Variants of a minibinder against Streptomyces deoxycytidylate deaminase

The target was deoxycytidylate deaminase from Streptomyces: MGPRQVKDLDGRPDWDTYFLGIAVAVAERGDCCRCRVGAVVVGADRRIVSTGYNGSYPGGPSCSAGECPRCLSEVPSGTSYEDCLETHAEANALLYADWASCQKSTIYITRSACKDCLKLIKSAGIHRIVWLERRRVVALRLR

The starting design was a 65-residue minibinder: SRERRILELIKDYDPFSRNFLFQLMRRNPDVSLSEFRKLLKEGKRRYPKPPGEMLAFVLKKIKGR

The two are predicted to dock like this:
Amino acid sequence: MGPRQVKDLDGRPDWDTYFLGIAVAVAERGDCCRCRVGAVVVGADRRIVSTGYNGSYPGGPSCSAGECPRCLSEVPSGTSYEDCLETHAEANALLYADWASCQKSTIYITRSACKDCLKLIKSAGIHRIVWLERRRVVALRLR
Amino acid sequence: SRERRILELIKDYDPFSRNFLFQLMRRNPDVSLSEFRKLLKEGKRRYPKPPGEMLAFVLKKIKGR
Repeated sequence: MGPRQVKDLDGRPDWDTYFLGIAVAVAERGDCCRCRVGAVVVGADRRIVSTGYNGSYPGGPSCSAGECPRCLSEVPSGTSYEDCLETHAEANALLYADWASCQKSTIYITRSACKDCLKLIKSAGIHRIVWLERRRVVALRLR
Repeated sequence: SRERRILELIKDYDPFSRNFLFQLMRRNPDVSLSEFRKLLKEGKRRYPKPPGEMLAFVLKKIKGR
């Protein structure tokens, strides 16, 4: 479910609402039946640097193929993302990104980043992380 | 195959690190697995915990080549 709409004075979504909506669309490709996550890295010029969704490497364990014990368990949907066997959305976005373009950027994620991914995000020079808690936009400056 | 050798190199890492390192090594075929092994050893020495800092060290070294 996308973010609660927050609009600029001209009636368009504000930038954080806009890019989180894109991250929600990216999340539709997530390879997990219980938790689909999307990430979008946006430069200071408001151009998209990279996107990523959760997924495994080719030939690796696949949550959608029933190869992830976490997804076969009775844990509630949208929980225990850090236990997923697949590469997280934010990590995938950073693997593909040009890191020079990540300087002073914002990363938008459909849920909070895990501690390991947060270290990657900081190392890429990203200054701001924005995520969804339910439909609420939450932001944190990293620098 | 290089992919089989990658899986053997990373088999003892936690699942998060294994998935990340496999993708990193596969996307950088011009970097030998010997060089990756050296980077991993140095990363573990500098950042024994948590795995995110060690992974960031390795990725930063690869991106800065």

All structures and binding outcomes described here were predicted by computation, and none was measured in an assay.

The first variant swapped arginine 27 to tyrosine and glycine 52 to glutamate, and was a poorer predicted binder than the starting design, which remained the template for further swaps. Arg27 in binder helix 2 had hydrogen-bonded to target Tyr96, and the backbone of Gly52 in helix 4 to target Asp116. The variant could not be placed reliably on the target. Losing the arginine or bringing a negative charge near Asp116 could each have been responsible.

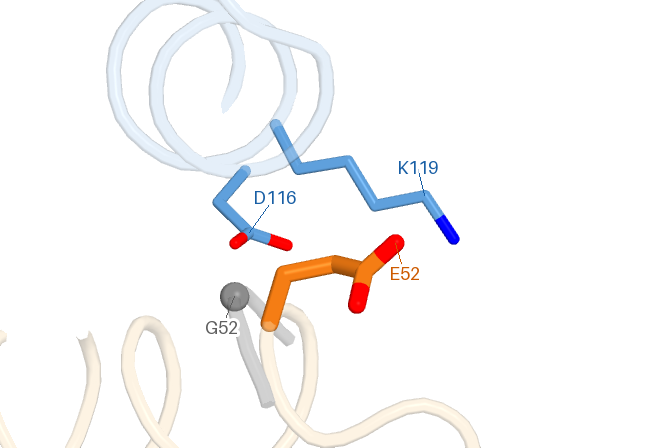
Glycine 52 to glutamate near target Asp116 and Lys119, with the old residue in gray, the new one in orange and target residues in blue. Only one of the repeated predictions is pictured each time, with dashes for its possible hydrogen bonds; the text follows the consensus of the predictions, so the two can differ.

Swapping phenylalanine 16 to glutamate along with lysine 63 to isoleucine was predicted to weaken binding greatly. Phe16 in helix 2 had rested against target His88, Asp116 and Cys117, while Lys63 in helix 4 had lain on target Trp99 and hydrogen-bonded to the backbone of target Leu95 and Ala97. No dependable bound structure emerged. Repulsion from Asp116 and loss of the lysine's hydrogen bonds were both plausible causes.

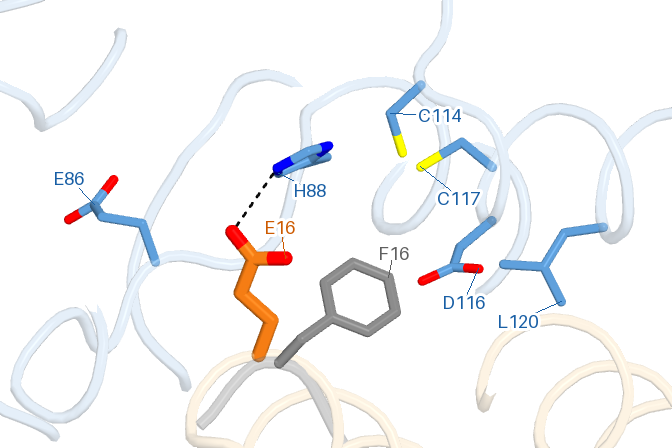
Phenylalanine 16 to glutamate, shown with target residues including His88, Asp116 and Cys117.

With leucine 59 changed to phenylalanine, the modelled interface improved greatly. From helix 4, the leucine had touched only target Trp99, whereas the ring also reached target Leu94 and Leu120. The larger side chain probably filled this hydrophobic patch more completely. Elsewhere, binder Ala56 gained contact with target Lys119, and binder Asn19 lost a hydrogen bond to target Ser56. This variant became the template.

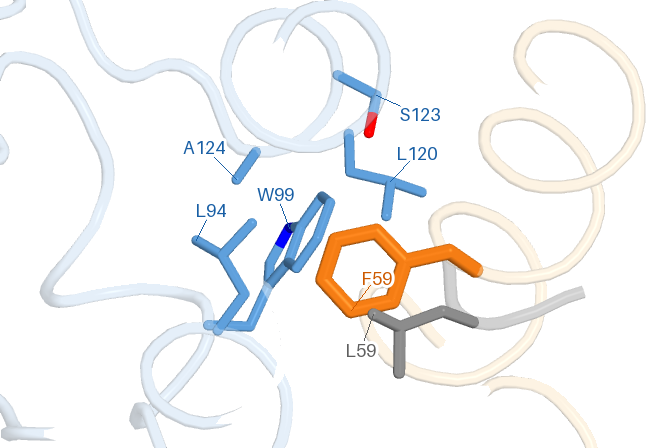
Leucine 59 to phenylalanine among target Leu94, Trp99, Leu120, Ser123 and Ala124.

A variant combining phenylalanine 20 to tyrosine with leucine 55 to valine was predicted to bind far worse. Tyr20 in helix 2 kept the phenylalanine's contacts with target Ala91, Leu95 and Leu120, and position 55 in helix 4 only grazed Leu120 with either side chain. Such similar contacts did little to explain the result. Burying a hydroxyl among nonpolar groups may have been costly, but neither swap was tested alone.

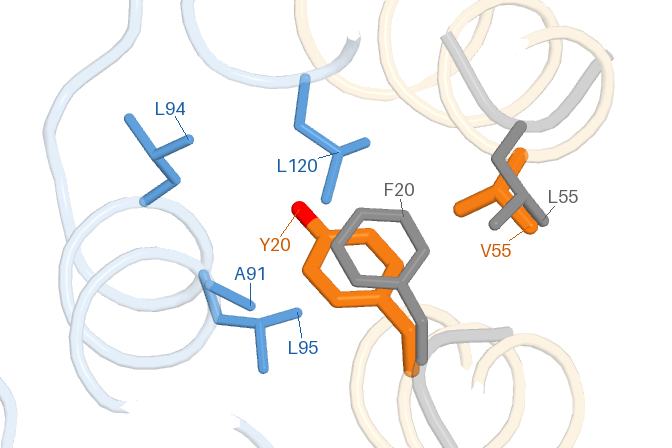
Phenylalanine 20 to tyrosine and leucine 55 to valine, with target Ala91, Leu94, Leu95 and Leu120.

The single swap of phenylalanine 20 to isoleucine was expected to hurt binding. Isoleucine still met target Ala91 but fell short of Leu95 and Leu120, and the salt bridge between binder Glu53 and target Lys119 disappeared. Hydrophobic character alone was apparently not enough here, since the shorter, branched side chain could not span the surface that the ring had covered.

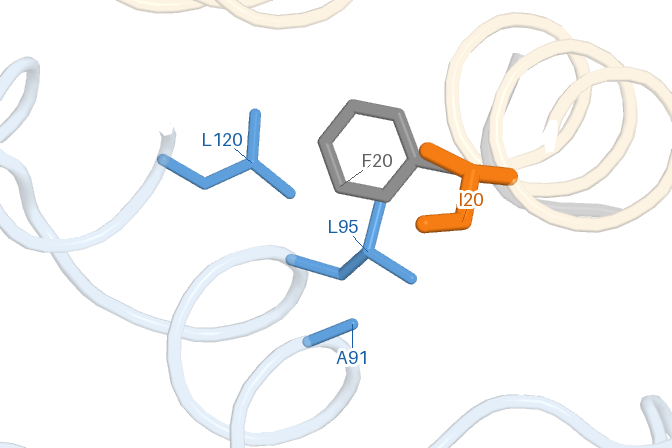
Phenylalanine 20 to isoleucine beside target Ala91, Leu95 and Leu120.

Changing alanine 56 to glutamine gave a much poorer predicted binder. The alanine's methyl group had sat against target Lys119, where binder helix 4 ran close to a target helix. The variant had no trustworthy bound arrangement to inspect, but a likely explanation was that a long polar side chain did not fit between the helices.

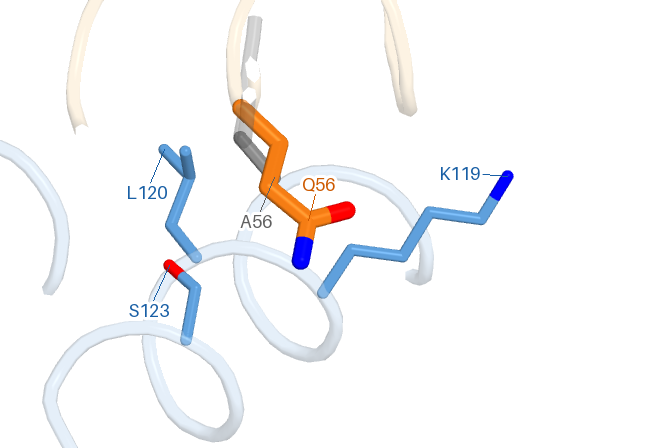
Alanine 56 to glutamine, with target Lys119, Leu120 and Ser123.

Swapping phenylalanine 59 to methionine left predicted binding about the same. Methionine held on to target Trp99 and Leu120 but gave up Leu94, while binder Gln23 gained hydrogen bonds to target Thr87 and Asn92. Position 59 therefore seemed to need nonpolar reach more than aromatic character, as both side chains extended to Leu120 where the original leucine had not. The template kept Phe59.

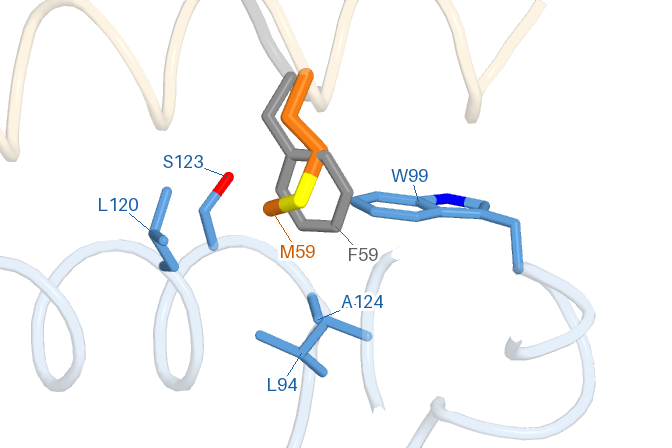
Phenylalanine 59 to methionine, shown with target residues including Leu94, Trp99 and Leu120.

The modelled interface deteriorated when phenylalanine 22 was changed to arginine. The ring, on helix 2, had leaned on target Tyr57, whereas the arginine only brushed target Leu85. Binder Asn19 and Gly52 also lost hydrogen bonds, and binder Asp14 came close to the similarly charged target Asp116. Giving up the contact between aromatic rings may have let the binder settle less favorably.

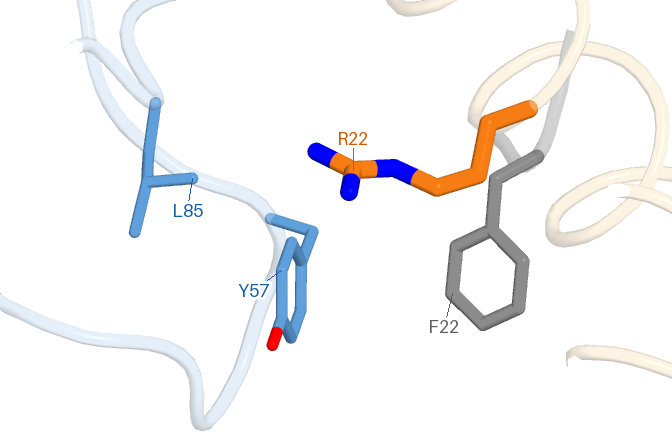
Phenylalanine 22 to arginine, with target Tyr57 and Leu85.

Together, tyrosine 13 to leucine and lysine 63 to phenylalanine were predicted to strengthen binding. Position 13, in a binder loop, made no lasting contact with the target before or after. Phe63 gave up the lysine's hydrogen bonds but nestled among target Ala97, Asp98, Trp99, Cys102 and Ala124, and binder Phe16 and Leu55 both gained contact with target Leu120. The ring's broader packing was a plausible cause, although a contribution from Leu13 could not be excluded. Both swaps entered the template.

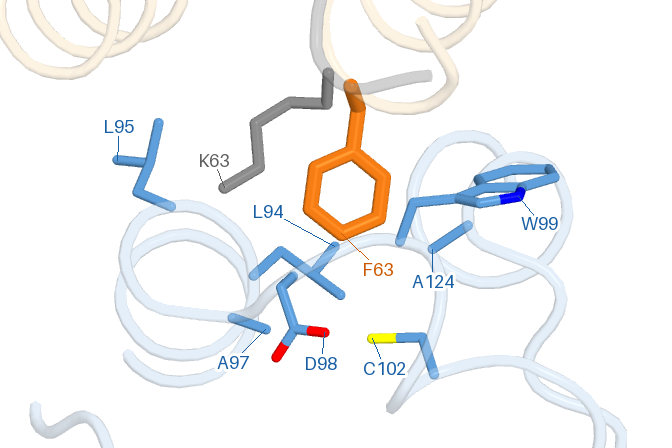
Lysine 63 to phenylalanine among target residues including Ala97, Asp98, Trp99, Cys102 and Ala124.

On that template, phenylalanine 63 to leucine was expected to hurt binding severely. Leucine kept no stable hold on the patch around target Trp99 and Cys102. The loss spread along helix 4, as binder Leu55 and Phe59 parted from target Leu120 and binder Ala56 from target Lys119. This suggested that position 63 helped to seat the whole helix and that leucine lacked the reach or shape to do so.

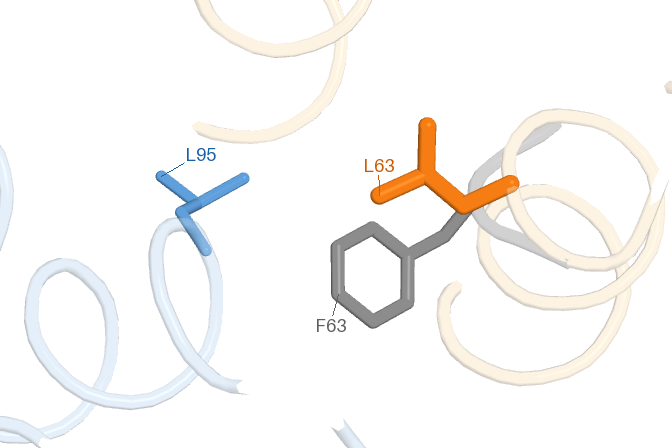
Phenylalanine 63 to leucine near target Leu95, with the old binder laid onto the new pose.

Changing phenylalanine 20 to valine made the modelled interface deteriorate sharply. Where the ring had pressed on target Ala91, Leu95 and Leu120, valine merely skimmed Thr87, Ala91 and Leu95. Binder Phe16 and Leu55 lost touch with Leu120 as well. As with isoleucine, a short branched side chain probably left a gap in the hydrophobic center of the interface.

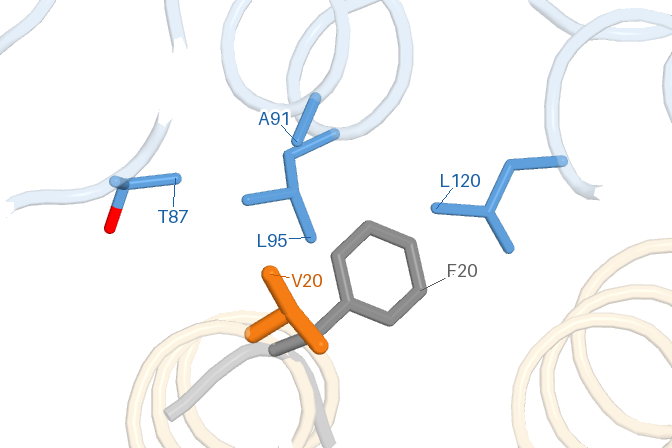
Phenylalanine 20 to valine, with target Thr87, Ala91, Leu95 and Leu120.

The variant carrying asparagine 19 to glutamine and arginine 26 to leucine, both in helix 2, was a far poorer predicted binder. Asn19 had hydrogen-bonded to target Thr87; the longer glutamine lay against that residue and bonded to the backbone of target Leu85 instead. Leu26 met target Tyr57, which the arginine had hardly reached. These local changes did not look harmful, but binder Phe20 lost target Ala91 and binder Phe59 lost target Leu120, so one or both swaps may have displaced the main hydrophobic contacts.

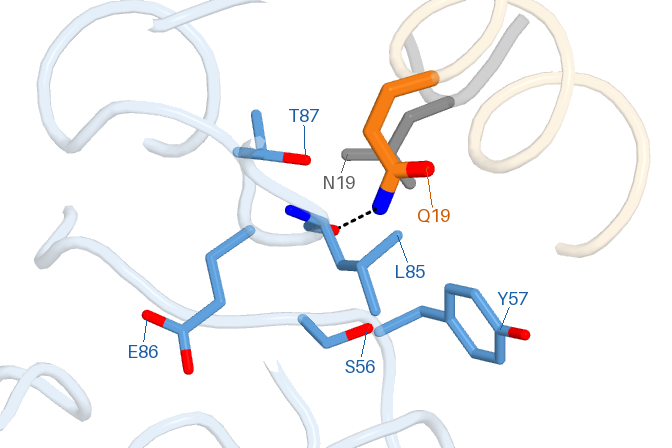
Asparagine 19 to glutamine, with target Ser56, Tyr57, Leu85, Glu86 and Thr87.

Pairing phenylalanine 20 to isoleucine with phenylalanine 59 to alanine was predicted to weaken binding by a wide margin. Ile20 again reached only target Ala91. Ala59 touched target Trp99 in place of the ring's contacts with Leu120, Ser123 and Ala124. Both binder helices thus lost packing on Leu120, and new hydrogen bonds from binder Gln23 to target Asn92 and Tyr96 evidently did not compensate. The alanine's own share of the loss was not isolated.

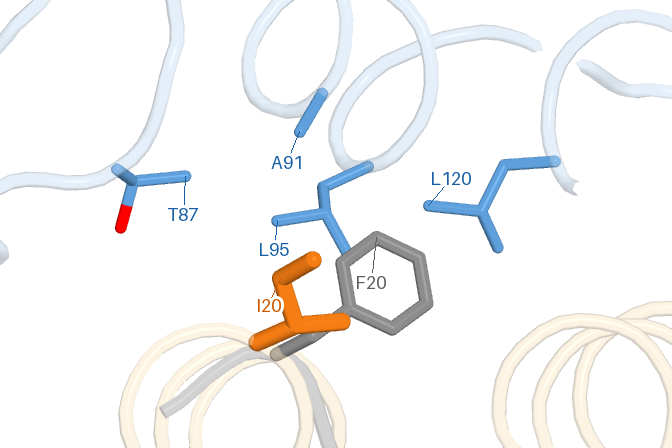
Phenylalanine 20 to isoleucine, with target Thr87, Ala91, Leu95 and Leu120.

With phenylalanine 20 changed to serine and phenylalanine 63 to valine, the design was predicted to bind much worse. Small side chains replaced the rings that had covered the target patches around Leu95 and Trp99, and the binder's position on the target became uncertain. The result agreed with the earlier single swaps to shorter side chains at each site, though the two effects could not be separated.

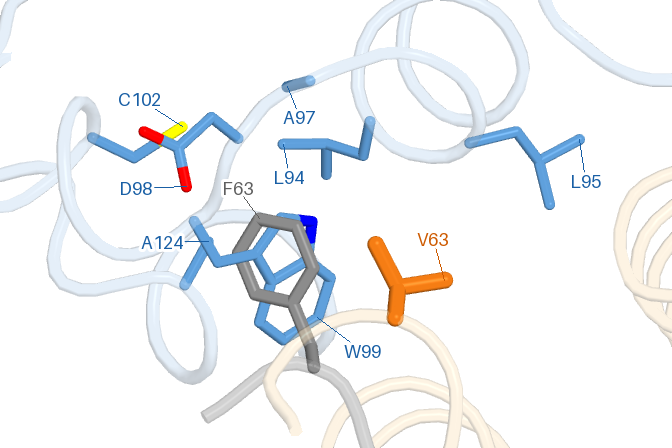
Phenylalanine 63 to valine, shown with target residues including Leu95, Trp99, Cys102 and Ala124.

Leucine 33 to valine, combined with phenylalanine 63 to methionine, made little difference to predicted binding. Position 33 in helix 3 had no persistent contact with the target in either form. Met63 retained only target Trp99 from the ring's partners, and binder Phe59 regained that same tryptophan. The reduced contacts did not fully explain the tolerance, but a long, flexible methionine may have reached a surface that branched leucine could not. Neither swap was carried forward.

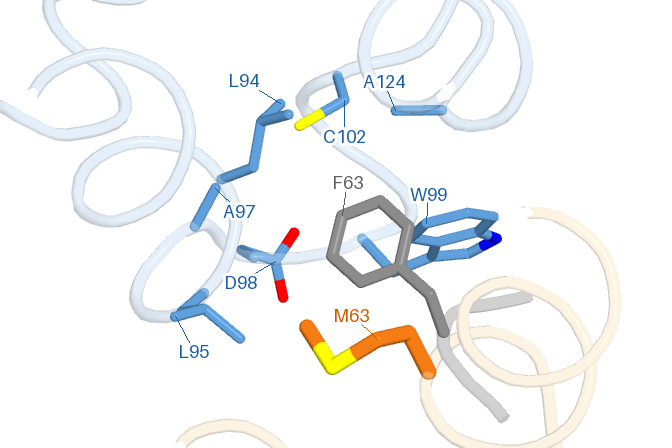
Phenylalanine 63 to methionine among target residues including Ala97, Trp99, Cys102 and Ala124.

Predicted binding was also essentially unchanged by swapping phenylalanine 16 to serine. The ring had lain against target Asp116, Cys117 and Leu120, while serine made only glancing contact with target Cys84, Leu85 and Glu86. Phe16 apparently contributed less than its contacts suggested, so the earlier loss with Glu16 more likely came from the charge or from the accompanying Ile63. The template retained Phe16.

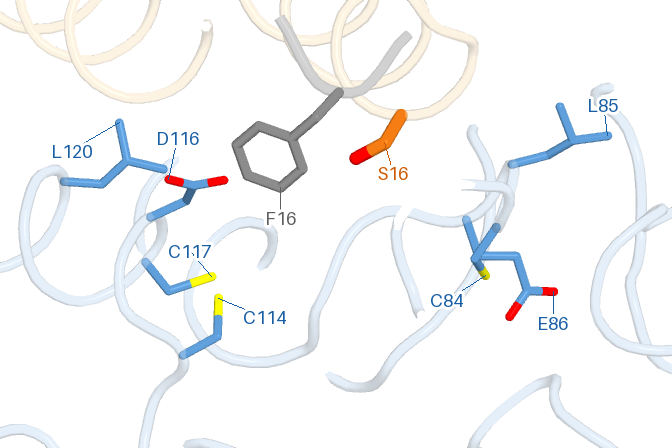
Phenylalanine 16 to serine, shown with target residues including Leu85, Glu86, Asp116 and Leu120.

Swapping glycine 64 to serine produced a far poorer predicted binder. The glycine, near the end of helix 4, had only grazed target Trp99, and serine found no steady partner. Farther up the helix, binder Glu53 and Ala56 lost target Lys119, and binder Phe59 lost target Leu120. Even a small side chain here may have shifted the helix, although the local contacts did not show why.

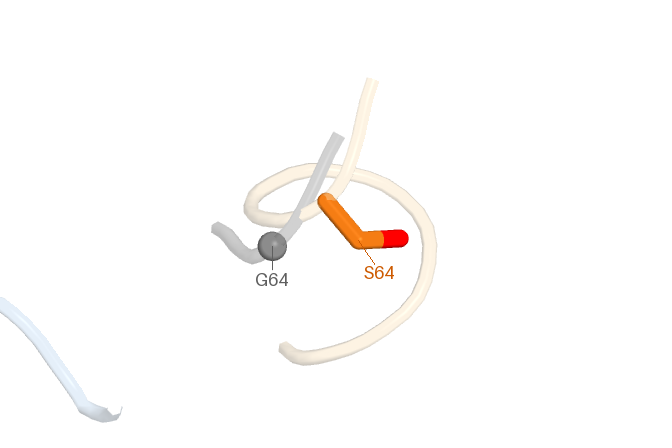
Glycine 64 to serine, with the old binder laid onto the new pose and no target residue near enough to draw.

Changing proline 50 to aspartate was expected to help binding. The proline, in the loop leading into helix 4, had scarcely touched target Lys119, whereas the aspartate formed a salt bridge with it. The complementary charge probably added an attraction at the edge of the interface while leaving the other contacts intact. This variant became the template.

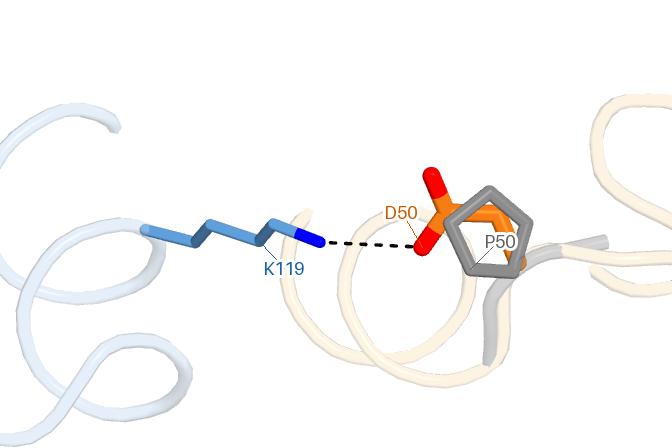
Proline 50 to aspartate beside target Lys119.

The best design overall carried tyrosine 13 to leucine, proline 50 to aspartate, leucine 59 to phenylalanine and lysine 63 to phenylalanine. It had a confidently modelled interface and was predicted to bind far better than the starting design.

Its sequence was: SRERRILELIKDLDPFSRNFLFQLMRRNPDVSLSEFRKLLKEGKRRYPKDPGEMLAFVFKKIFGR

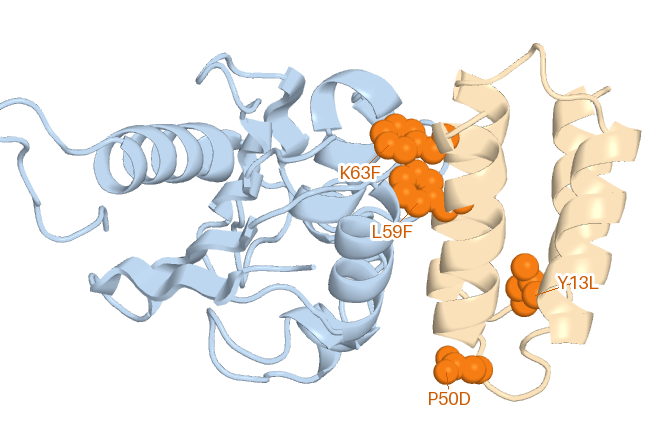
The whole final complex, with the target in pale blue, the binder in pale orange and the side chains that differ from the start as orange spheres.

Overall, the predictions favored a binder that covered target Ala91, Leu94, Leu95, Trp99, Leu120 and Ala124 with large nonpolar side chains from positions 20, 59 and 63. Position 20 preferred phenylalanine to every alternative tried. Positions 59 and 63 did well with phenylalanine and tolerated methionine, while leucine served much less well. Around this core, the predictions favored an aromatic ring at binder position 22 against target Tyr57, an acidic residue at 50 beside target Lys119, and the small alanine at 56 and glycine at 64. Position 16 accepted serine despite the ring's extensive contacts.

The predictions argued against short branched side chains at binder positions 20, 59 and 63, arginine at 22, and added bulk at 56 or 64. Tyrosine at 20, glutamate near target Asp116 and replacements for binder Asn19, Arg26, Arg27 or Leu55 also appeared in poorer predicted binders, but only in paired swaps, so the case against each was less certain.